Student: How does this antibody Fv sit on its target, an ANTAR domain-containing protein from Kribbella steppae?

Starting design: VH: EVQLVESGGALVQPGRSLRLSCAASGFTFSNSVMHWVRQAPGKGLEWVSGISASGSTIGYADSVKGRFTISRDNAKNSLYLQVNSLRAEDTALYYCVKDKFNDDEDLYHLHILGYWGQGTLVTVSS VL: DIVMTQFPLSLPVTPGEPASISCRSSQSLSPNSRVYLLDWYLQKPGQSPQLLIYLASKRASGVPDRFSGSGSGTDFTLKISRVEAEDVGVYYCMQSLDGFTFGQGTRLEIK

Target: MTVDDHGGSDRQPDDELDHPLVDSRETAALREQATEVLARYHQIELAEAAMLLFVLAEYRDCSVDALAVEVLRKAAARRATPDEPAS

Computed backbone of the complex, before any changes:
């Protein structure tokens, strides 16, 4: 086994450690937006939609942030494609 | 506010047919998964059938397969159950039921019987 | 098929006292160990069933916090911390993992 540390492929580990608050604010904003989408689509209160986001992440065995991104991606796709055909 | 109003129940002889209807209002019917659940007099609850928002996915309890047909008309906000070849054991109050959460099979398959109508009574007696 | 068994079938209670209803399934009610597809319904005398608890532990909108659900795997419990007269009726658990199956019901009555 030849395990080489190529130096040139090193990432900046300090960058990950230097952004905890920004990551928290960006993920909180994503969760808030996804919650609003869920509340509107499911016609439920915001508090229940927030809980639903976490429950769905547990059901899907993925992170809440990953699910929030998927919720937002689907909402964008729905706006680009009409809900019902013109006929 | 979700409202579900069933109709079409009657007293009929075995082997006859009925068409049950459910008029829905207060929500976006075309996004909702809908079900029929029945309750024989003095007995417990039995799920009968369910239908996806588009009508493309349908399920039946084994006890009614081949005899009952669920359908929907999204333009009329209406759910239907055609009940054929009725037997005495089909005697029950039939409830129209809406899932708590709207249809989203890409994300989950959660079916929680969130809203129930008052029921329509089918009595099969010889 | 998944078999759902409730006990007790009849539960006489004194108002103000706690109550506990058990529901057991013939197999685990989760596609994973974190979410359980087990719901509780209450049917009050002369009324349609109403959703009480979903996903084992989540209270439906408008359900008082004296109601709580718990459990995992195959064993689930509905608790009422202090029974009120308006809580009388038949309580049903239901699984939705594979088809839909209700328990046989627990009749809660004031003694």
């Amino acid at each position: 086994m030849t395990v080489d540390d190529h130096g040139g492929s090193d990432r900046q580990p300090d960058d990950e450690l230097d952004h905890p608050l920004v990551d928290s604010r960006e993920t909180a904003a994503l969760r808030e937006q996804a919650t609003e989408v869920l509340a509107r689509y499911h016609q439920i209160e915001l508090a229940e939609a927030a809980m639903l986001l976490f429950v769905l992440a547990e059901y899907r065995d993925c992170s809440v942030d990953a699910l929030a991104v998927e919720v937002l991606r689907k909402a964008a796709a729905r706006r680009a494609t009409p809900d019902e055909p013109a006929s | 506010e979700v409202q579900l109003v069933e109709s079409g129940g009657a007293l009929v002889q075995p082997g006859r047919s009925l068409r049950l209807s459910c008029a829905a209002s207060g929500f976006t019917f075309s996004n909702s998964v809908m079900h029929w659940v029945r309750q024989a007099p003095g007995k417990g609850l039995e799920w009968v059938s369910g239908i996806s928002a588009s009508g493309s996915t349908i399920g039946y309890a084994d006890s009614v397969k081949g005899r009952f047909t669920i359908s929907r008309d999204n333009a009329k906000n209406s759910l239907y159950l055609q009940v054929n070849s009725l037997r005495a054991e089909d005697t029950a109050l039939y409830y129209c039921v809406k899932d708590k959460f709207n249809d989203d099979e890409d994300l989950y398959h959660l079916h929680i019987l969130g809203y129930w109508g008052q029921g329509t009574l089918v009595t099969v007696s010889s | 098929d998944i078999v759902m068994t409730q006990f007790p079938l009849s539960l006489p209670v004194t108002p103000g006292e706690p109550a506990s209803i058990s529901c057991r399934s013939s197999q685990s009610l989760s596609p994973n160990s974190r979410v359980y597809l087990l719901d509780w319904y209450l049917q009050k005398p002369g009324q349609s069933p109403q959703l009480l608890i979903y996903l084992a532990s989540k209270r439906a909108s408008g359900v008082p916090d004296r109601f709580s659900g718990s459990g995992s795997g195959t064993d689930f419990t509905l608790k009422i911390s202090r029974v009120e007269a308006e809580d009388v009726g038949v309580y049903y658990c239901m699984q939705s993992l594979d088809g839909f199956t209700f328990g046989q019901g627990t009749r809660l009555e004031i003694k």

Tutor: The heavy chain (HC) lays CDR-H3 across target helices, reaching His42, Tyr59 and Lys74, while the light chain (LC) meets Met51, Glu58 and Tyr59. All structures and binding effects here are computed, not measured. Numbering is sequential along each chain, and residues without a chain label are the target's.

Student: Take HC p.Asp103Gly + p.Asp104Trp + p.Asp106Trp + LC p.Arg34His. The aspartates contact Tyr41, Lys74 and Arg78; the arginine pairs with Asp61. Might this variant bind more poorly?

Tutor: Yes, far poorer binding is expected. No reliable pose emerges, though losing salt bridges is a plausible cause.

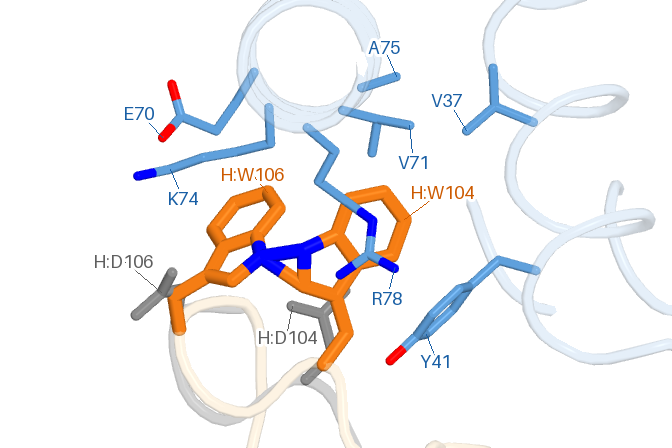
HC p.Asp104Trp + p.Asp106Trp near Lys74 and Arg78, with old side chains gray, new ones orange and target residues blue. Each close-up shows one of several predicted models, with close polar atoms joined by dashes; the text counts only contacts that most of the models share.

Student: LC p.Arg34Lys + p.Leu37Met changes residues touching Glu58, Asp61 and Tyr59. Where does it land relative to the start?

Tutor: On par in the prediction, so the start remains the current lead. LC Lys34 rests against Glu58 without the Asp61 bridge, and LC Met37 still meets Tyr59. Similar chemistry probably suffices.

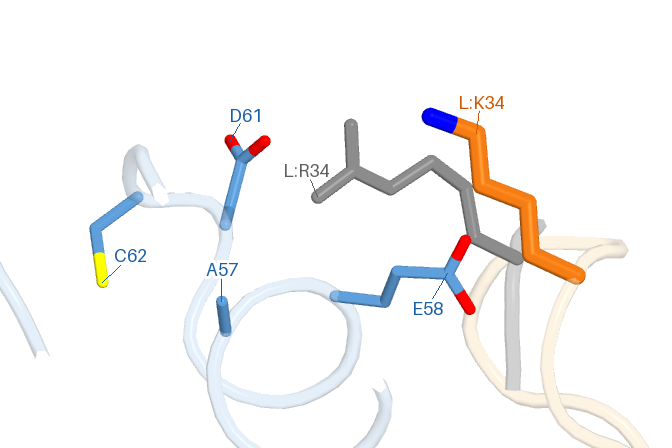
LC p.Arg34Lys near Glu58 and Asp61.

Student: In HC p.Tyr108Ile + LC p.Arg34Lys, the outgoing tyrosine hydrogen-bonds to His42 and touches Leu56 and Tyr59. Would binding be unaffected?

Tutor: Essentially, as modelled, so neither is kept. HC Ile108 contacts His42 and Leu56, and LC Lys34 pairs with Asp61. The tyrosine's hydrogen bond seems dispensable.

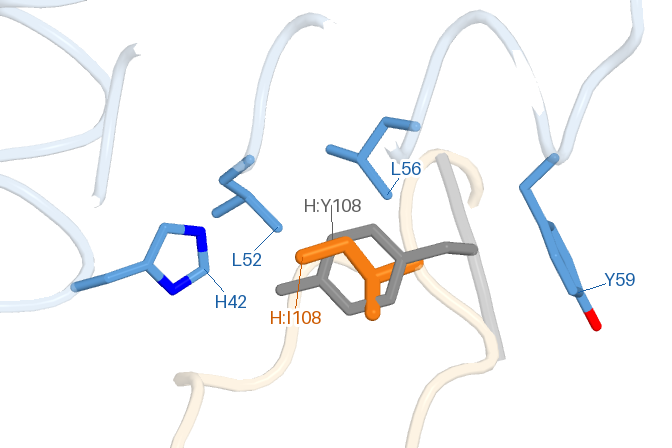
HC p.Tyr108Ile beside His42, Leu56 and Tyr59.

Student: HC p.Lys100Tyr + p.Phe101Met + p.Leu107Gln + LC p.Arg34Tyr replaces partners of Glu48, Leu52, Glu70 and Asp61, respectively. Tighter or looser?

Tutor: Predicted to be far looser. Losing the Glu48 salt bridge may matter, but there is no dependable pose to inspect.

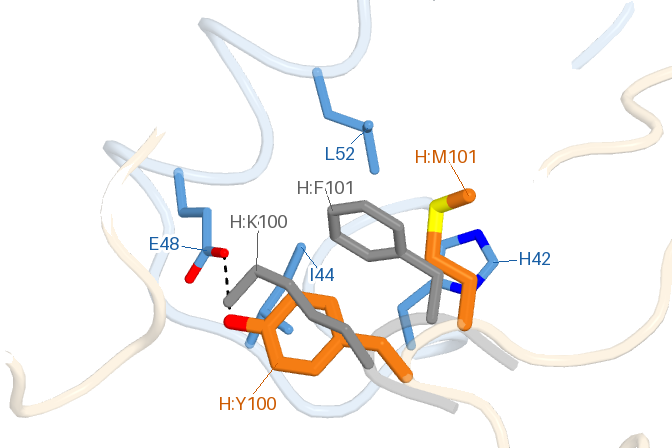
HC p.Lys100Tyr + p.Phe101Met near Glu48 and Leu52.

Student: HC Phe101 sits against His42, Ile44 and Leu52, and LC Arg34 against Glu58 and Asp61. Might HC p.Phe101Leu + LC p.Arg34Leu weaken binding?

Tutor: Yes, much weaker binding is expected. The antibody's placement becomes uncertain, so contacts cannot say which replacement is responsible.

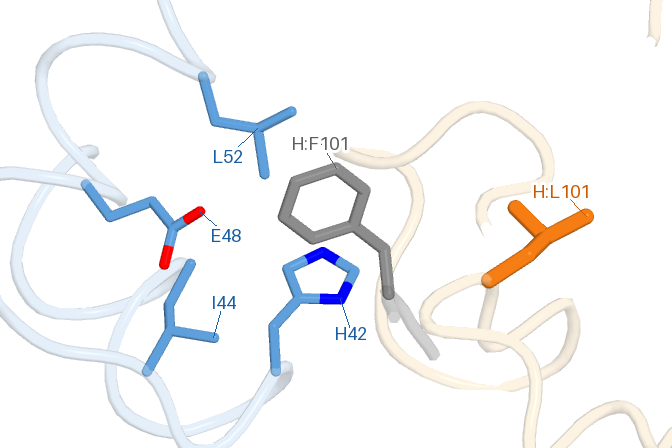
HC p.Phe101Leu overlaid on the earlier pose, near His42, Ile44 and Leu52.

Student: Where does HC p.Phe101Met + p.Leu107Lys + p.Tyr108Ser + p.Leu110Lys land? The originals touch Leu52, Lys74, Leu56 and Tyr59, respectively.

Tutor: Far below the current lead in predicted binding, without a trustworthy pose. Putting so much polarity into a largely hydrophobic contact probably hurts.

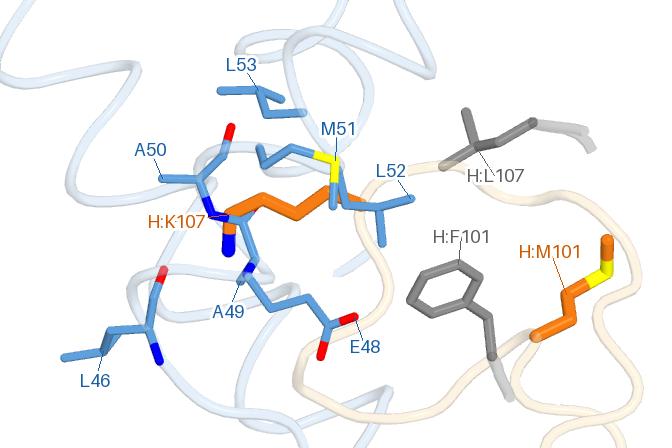
HC p.Phe101Met + p.Leu107Lys overlaid on the earlier pose, with Glu48, Met51 and Leu52.

Student: Consider HC p.Leu107Phe + p.Tyr108Met + LC p.Tyr54Phe + p.Leu55Gln, replacing partners of Glu70, His42, Glu48 and Val55. Would binding stay unchanged?

Tutor: No, predicted binding drops sharply. HC Phe107 finds Leu67 and Val71, but HC Met108 holds no stable contact, LC Gln55 only grazes the target, and LC Phe54 lacks the hydroxyl that bonded Glu48. These losses may add up.

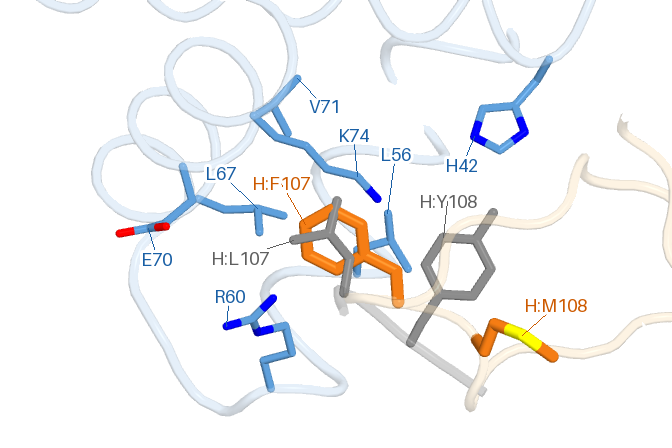
HC p.Leu107Phe + p.Tyr108Met near His42, Leu67 and Val71.

Student: HC p.Lys100Asn + p.Asn102Thr + p.Leu107His + LC p.Asn32His alters the Glu48 bridge and residues bonded to the backbone of Tyr41, Arg60, Glu58 and Tyr59. Tighter or looser?

Tutor: Much looser, by prediction. No settled pose results; disrupting several polar anchors could explain that.

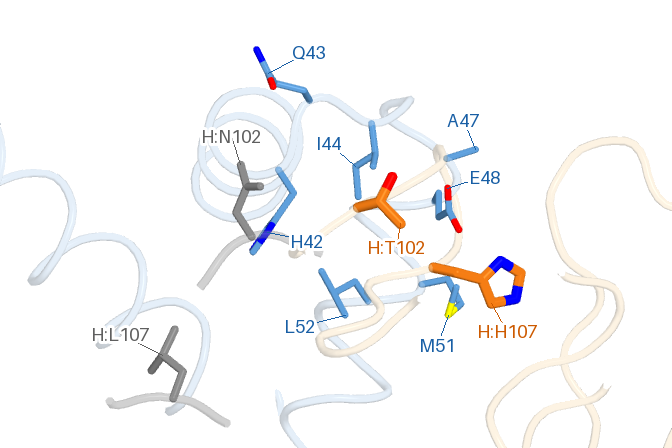
HC p.Asn102Thr + p.Leu107His overlaid on the earlier pose, with His42 and Glu48.

Student: HC Asn31 leans on Tyr41, and HC Tyr108 bonds to His42. Might HC p.Asn31His + p.Tyr108Phe bind more poorly?

Tutor: No, it is expected to bind better and becomes the current lead. HC His31 keeps Tyr41, while HC Phe108 nestles against His42, Leu56 and Tyr59. A nonpolar ring may suit that patch, or histidine may fit Tyr41 better; the effects are not separated.

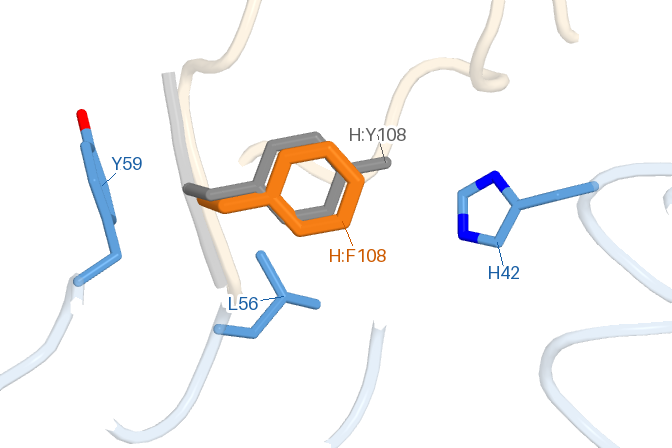
HC p.Tyr108Phe among His42, Leu56 and Tyr59.

Student: Where does HC p.Phe27Leu + p.Asp103Met + p.Asp106Asn + LC p.Pro31Leu land? In order, the originals brush Gln43, bond to Tyr41, pair with Lys74 and touch Tyr59.

Tutor: Far below the current lead, as computed. Three of those contacts survive, but HC Asn106 only skims Lys74, and HC Thr28 loses its hydrogen bond to Gln43. The missing negative charge is a likely contributor.

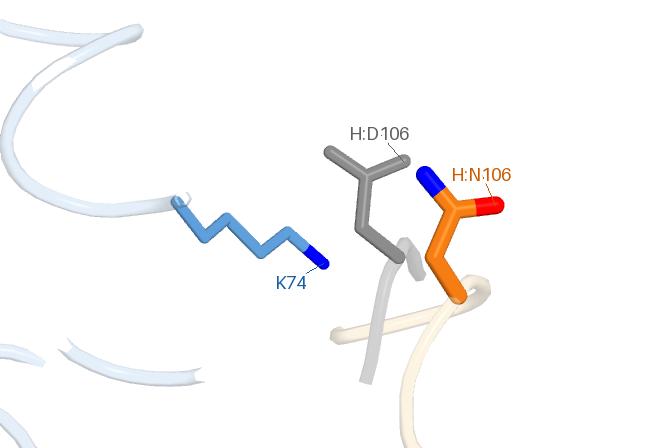
HC p.Asp106Asn beside Lys74.

Student: HC Phe27 grazes Gln43, HC Ala53 has no lasting contact, and HC Asp104 bridges Lys74 and Arg78. Would HC p.Phe27Thr + p.Ala53Leu + p.Asp104Tyr leave binding unaffected?

Tutor: No, a large drop is predicted. HC Tyr104 lies against both basic residues and bonds to the backbone of Val71 and Ala75, while HC Glu105 picks up Arg78. These gains apparently cannot replace the aspartate's charge pairing.

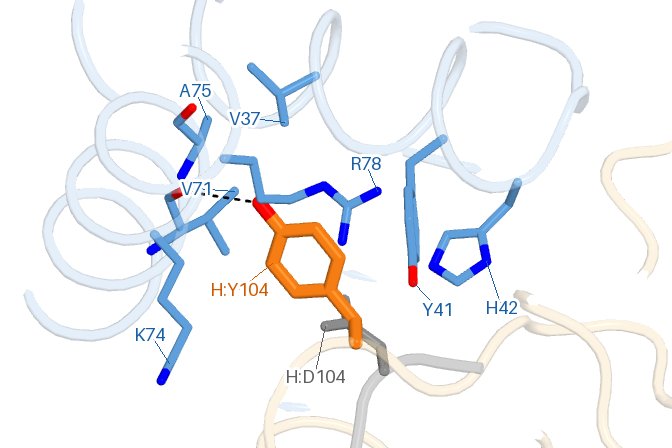
HC p.Asp104Tyr near Tyr41, Lys74 and Arg78.

Student: HC p.Phe101Leu + p.Asp104Asn + p.Phe108Leu + LC p.Leu37Gln replaces that aspartate, both rings against His42 and a faint Tyr59 contact. Tighter or looser?

Tutor: Far looser in the model, and the pose shifts. LC Gln37 bonds to Tyr59, but HC Leu108 leaves His42 and HC Asn104 forms no salt bridges. Asparagine is about aspartate's size, again suggesting that charge matters.

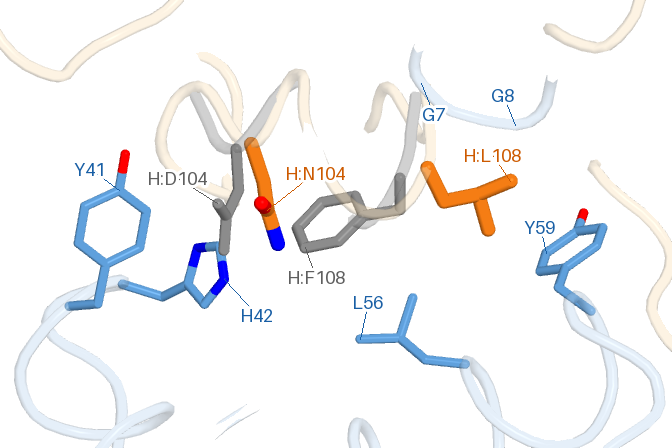
HC p.Asp104Asn + p.Phe108Leu near Tyr41, His42 and Tyr59, with the old binder overlaid on the new pose.

Student: Might HC p.Phe101Leu + p.Leu110Ile + LC p.Ser33Gly bind more poorly? The phenylalanine touches His42, Ile44 and Leu52, the leucine Tyr59, and the serine nothing consistently.

Tutor: No, better binding is expected, making this the current lead. HC Leu101 keeps His42 and Leu52, and HC Ile110 keeps Tyr59. HC Asp104 gains a hydrogen bond to His42, and the HC Asp106 backbone gains one to Arg60, so the loop may seat better. The earlier drops involving HC Leu101 probably depended on the residues accompanying it.

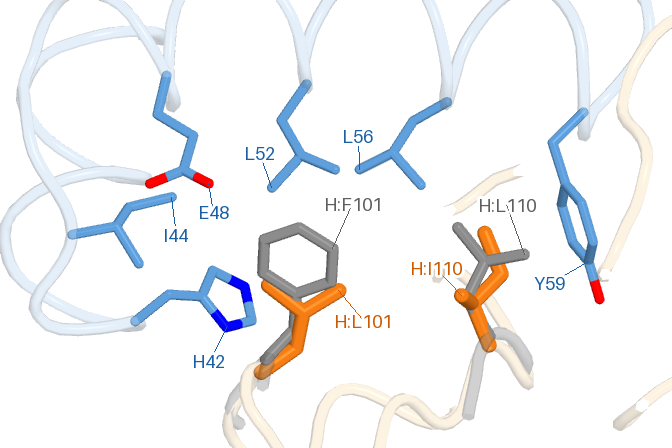
HC p.Phe101Leu + p.Leu110Ile near His42, Leu52 and Tyr59.

Student: Where does HC p.Ser52Asn + p.His109Lys + LC p.Arg34Lys + p.Ala60Tyr land? The histidine's backbone bonds to Tyr59, the arginine bridges Glu58 and Asp61, and the others lack stable contacts.

Tutor: Above the current lead in predicted binding, so all four carry forward. HC Lys109 retains the backbone bond, LC Lys34 keeps only Asp61, and the other two remain uninvolved. The contacts don't explain the gain.

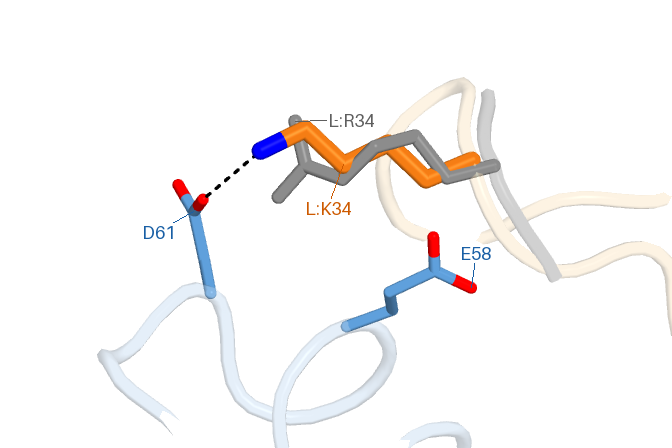
LC p.Arg34Lys beside Glu58 and Asp61.

Student: HC Thr28 now just brushes Gln43, HC Asn102 bonds to Tyr41 and His42, and LC Tyr54 to Glu48. Would HC p.Thr28Asn + p.Asn102Leu + LC p.Tyr54Gln leave binding unaffected?

Tutor: No, modelled binding falls steeply, with no reliable pose. Leucine cannot make the asparagine's side-chain hydrogen bond, which may contribute.

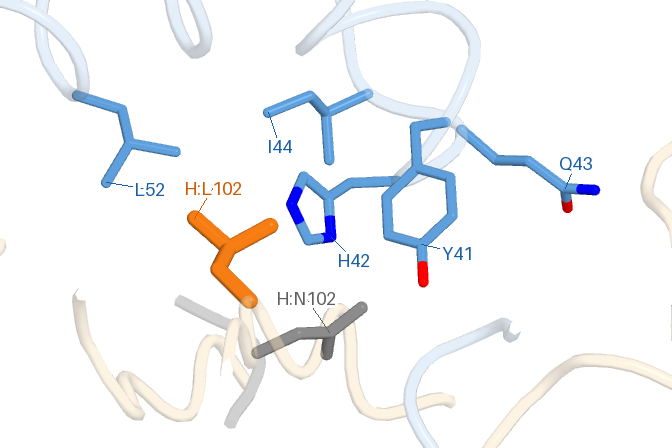
HC p.Asn102Leu near Tyr41 and His42.

Student: HC p.Asp104Tyr + p.Leu107Trp replaces the aspartate bridging Lys74 and Arg78 and the leucine against Glu70 and Lys74. Tighter or looser?

Tutor: Predicted to be much looser. HC Tyr104 reaches Leu38, and HC Trp107 reaches Leu67 and Val71, but those bridges vanish and HC Phe108 loses His42. Added bulk seems a poor trade for charge.

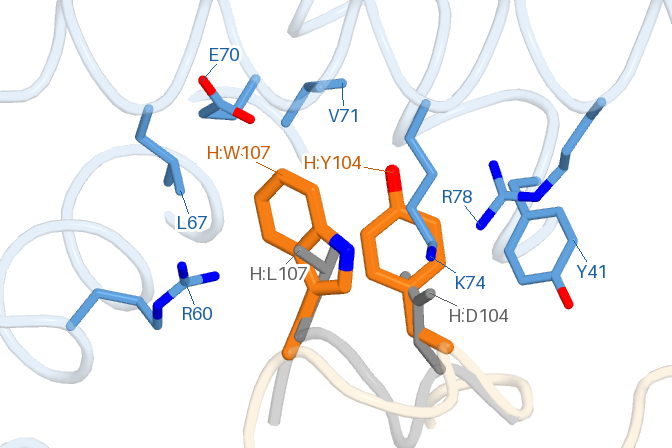
HC p.Asp104Tyr + p.Leu107Trp near Val71, Lys74 and Arg78, with the old binder overlaid on the new pose.

Student: Which design comes out best?

Tutor: The one from round fourteen, predicted to bind far better than the start. It carries HC p.Asn31His + p.Ser52Asn + p.Phe101Leu + p.Tyr108Phe + p.His109Lys + p.Leu110Ile + LC p.Ser33Gly + p.Arg34Lys + p.Ala60Tyr.

Its sequence: VH: EVQLVESGGALVQPGRSLRLSCAASGFTFSHSVMHWVRQAPGKGLEWVSGINASGSTIGYADSVKGRFTISRDNAKNSLYLQVNSLRAEDTALYYCVKDKLNDDEDLFKIHILGYWGQGTLVTVSS VL: DIVMTQFPLSLPVTPGEPASISCRSSQSLSPNGKVYLLDWYLQKPGQSPQLLIYLASKRYSGVPDRFSGSGSGTDFTLKISRVEAEDVGVYYCMQSLDGFTFGQGTRLEIK

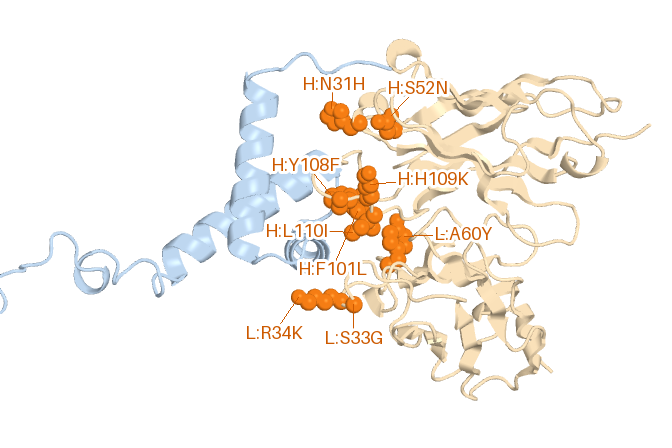
The final complex, with the target pale blue, the binder pale orange and changed side chains as orange spheres.

Student: What does this target want from a binder?

Tutor: The predictions favor a CDR-H3 that combines hydrophobic packing with matched charges. HC Leu101, HC Phe108 and HC Ile110 cover His42, Leu52, Leu56 and Tyr59, and accept some conservative nonpolar replacements. HC Asp104 and HC Asp106 supply negative charge to the Lys74 and Arg78 patch, while HC Lys100 and LC Lys34 supply positive charge to Glu48 and Asp61. HC Asn102 and LC Asn32 hydrogen-bond to the target's backbone, and LC Tyr54 to Glu48.

They disfavor neutralizing those aspartates, removing the hydrogen-bonding side chains, or making HC Leu107 polar or aromatic. Every round combines replacements, so these preferences are inferred from patterns rather than isolated effects.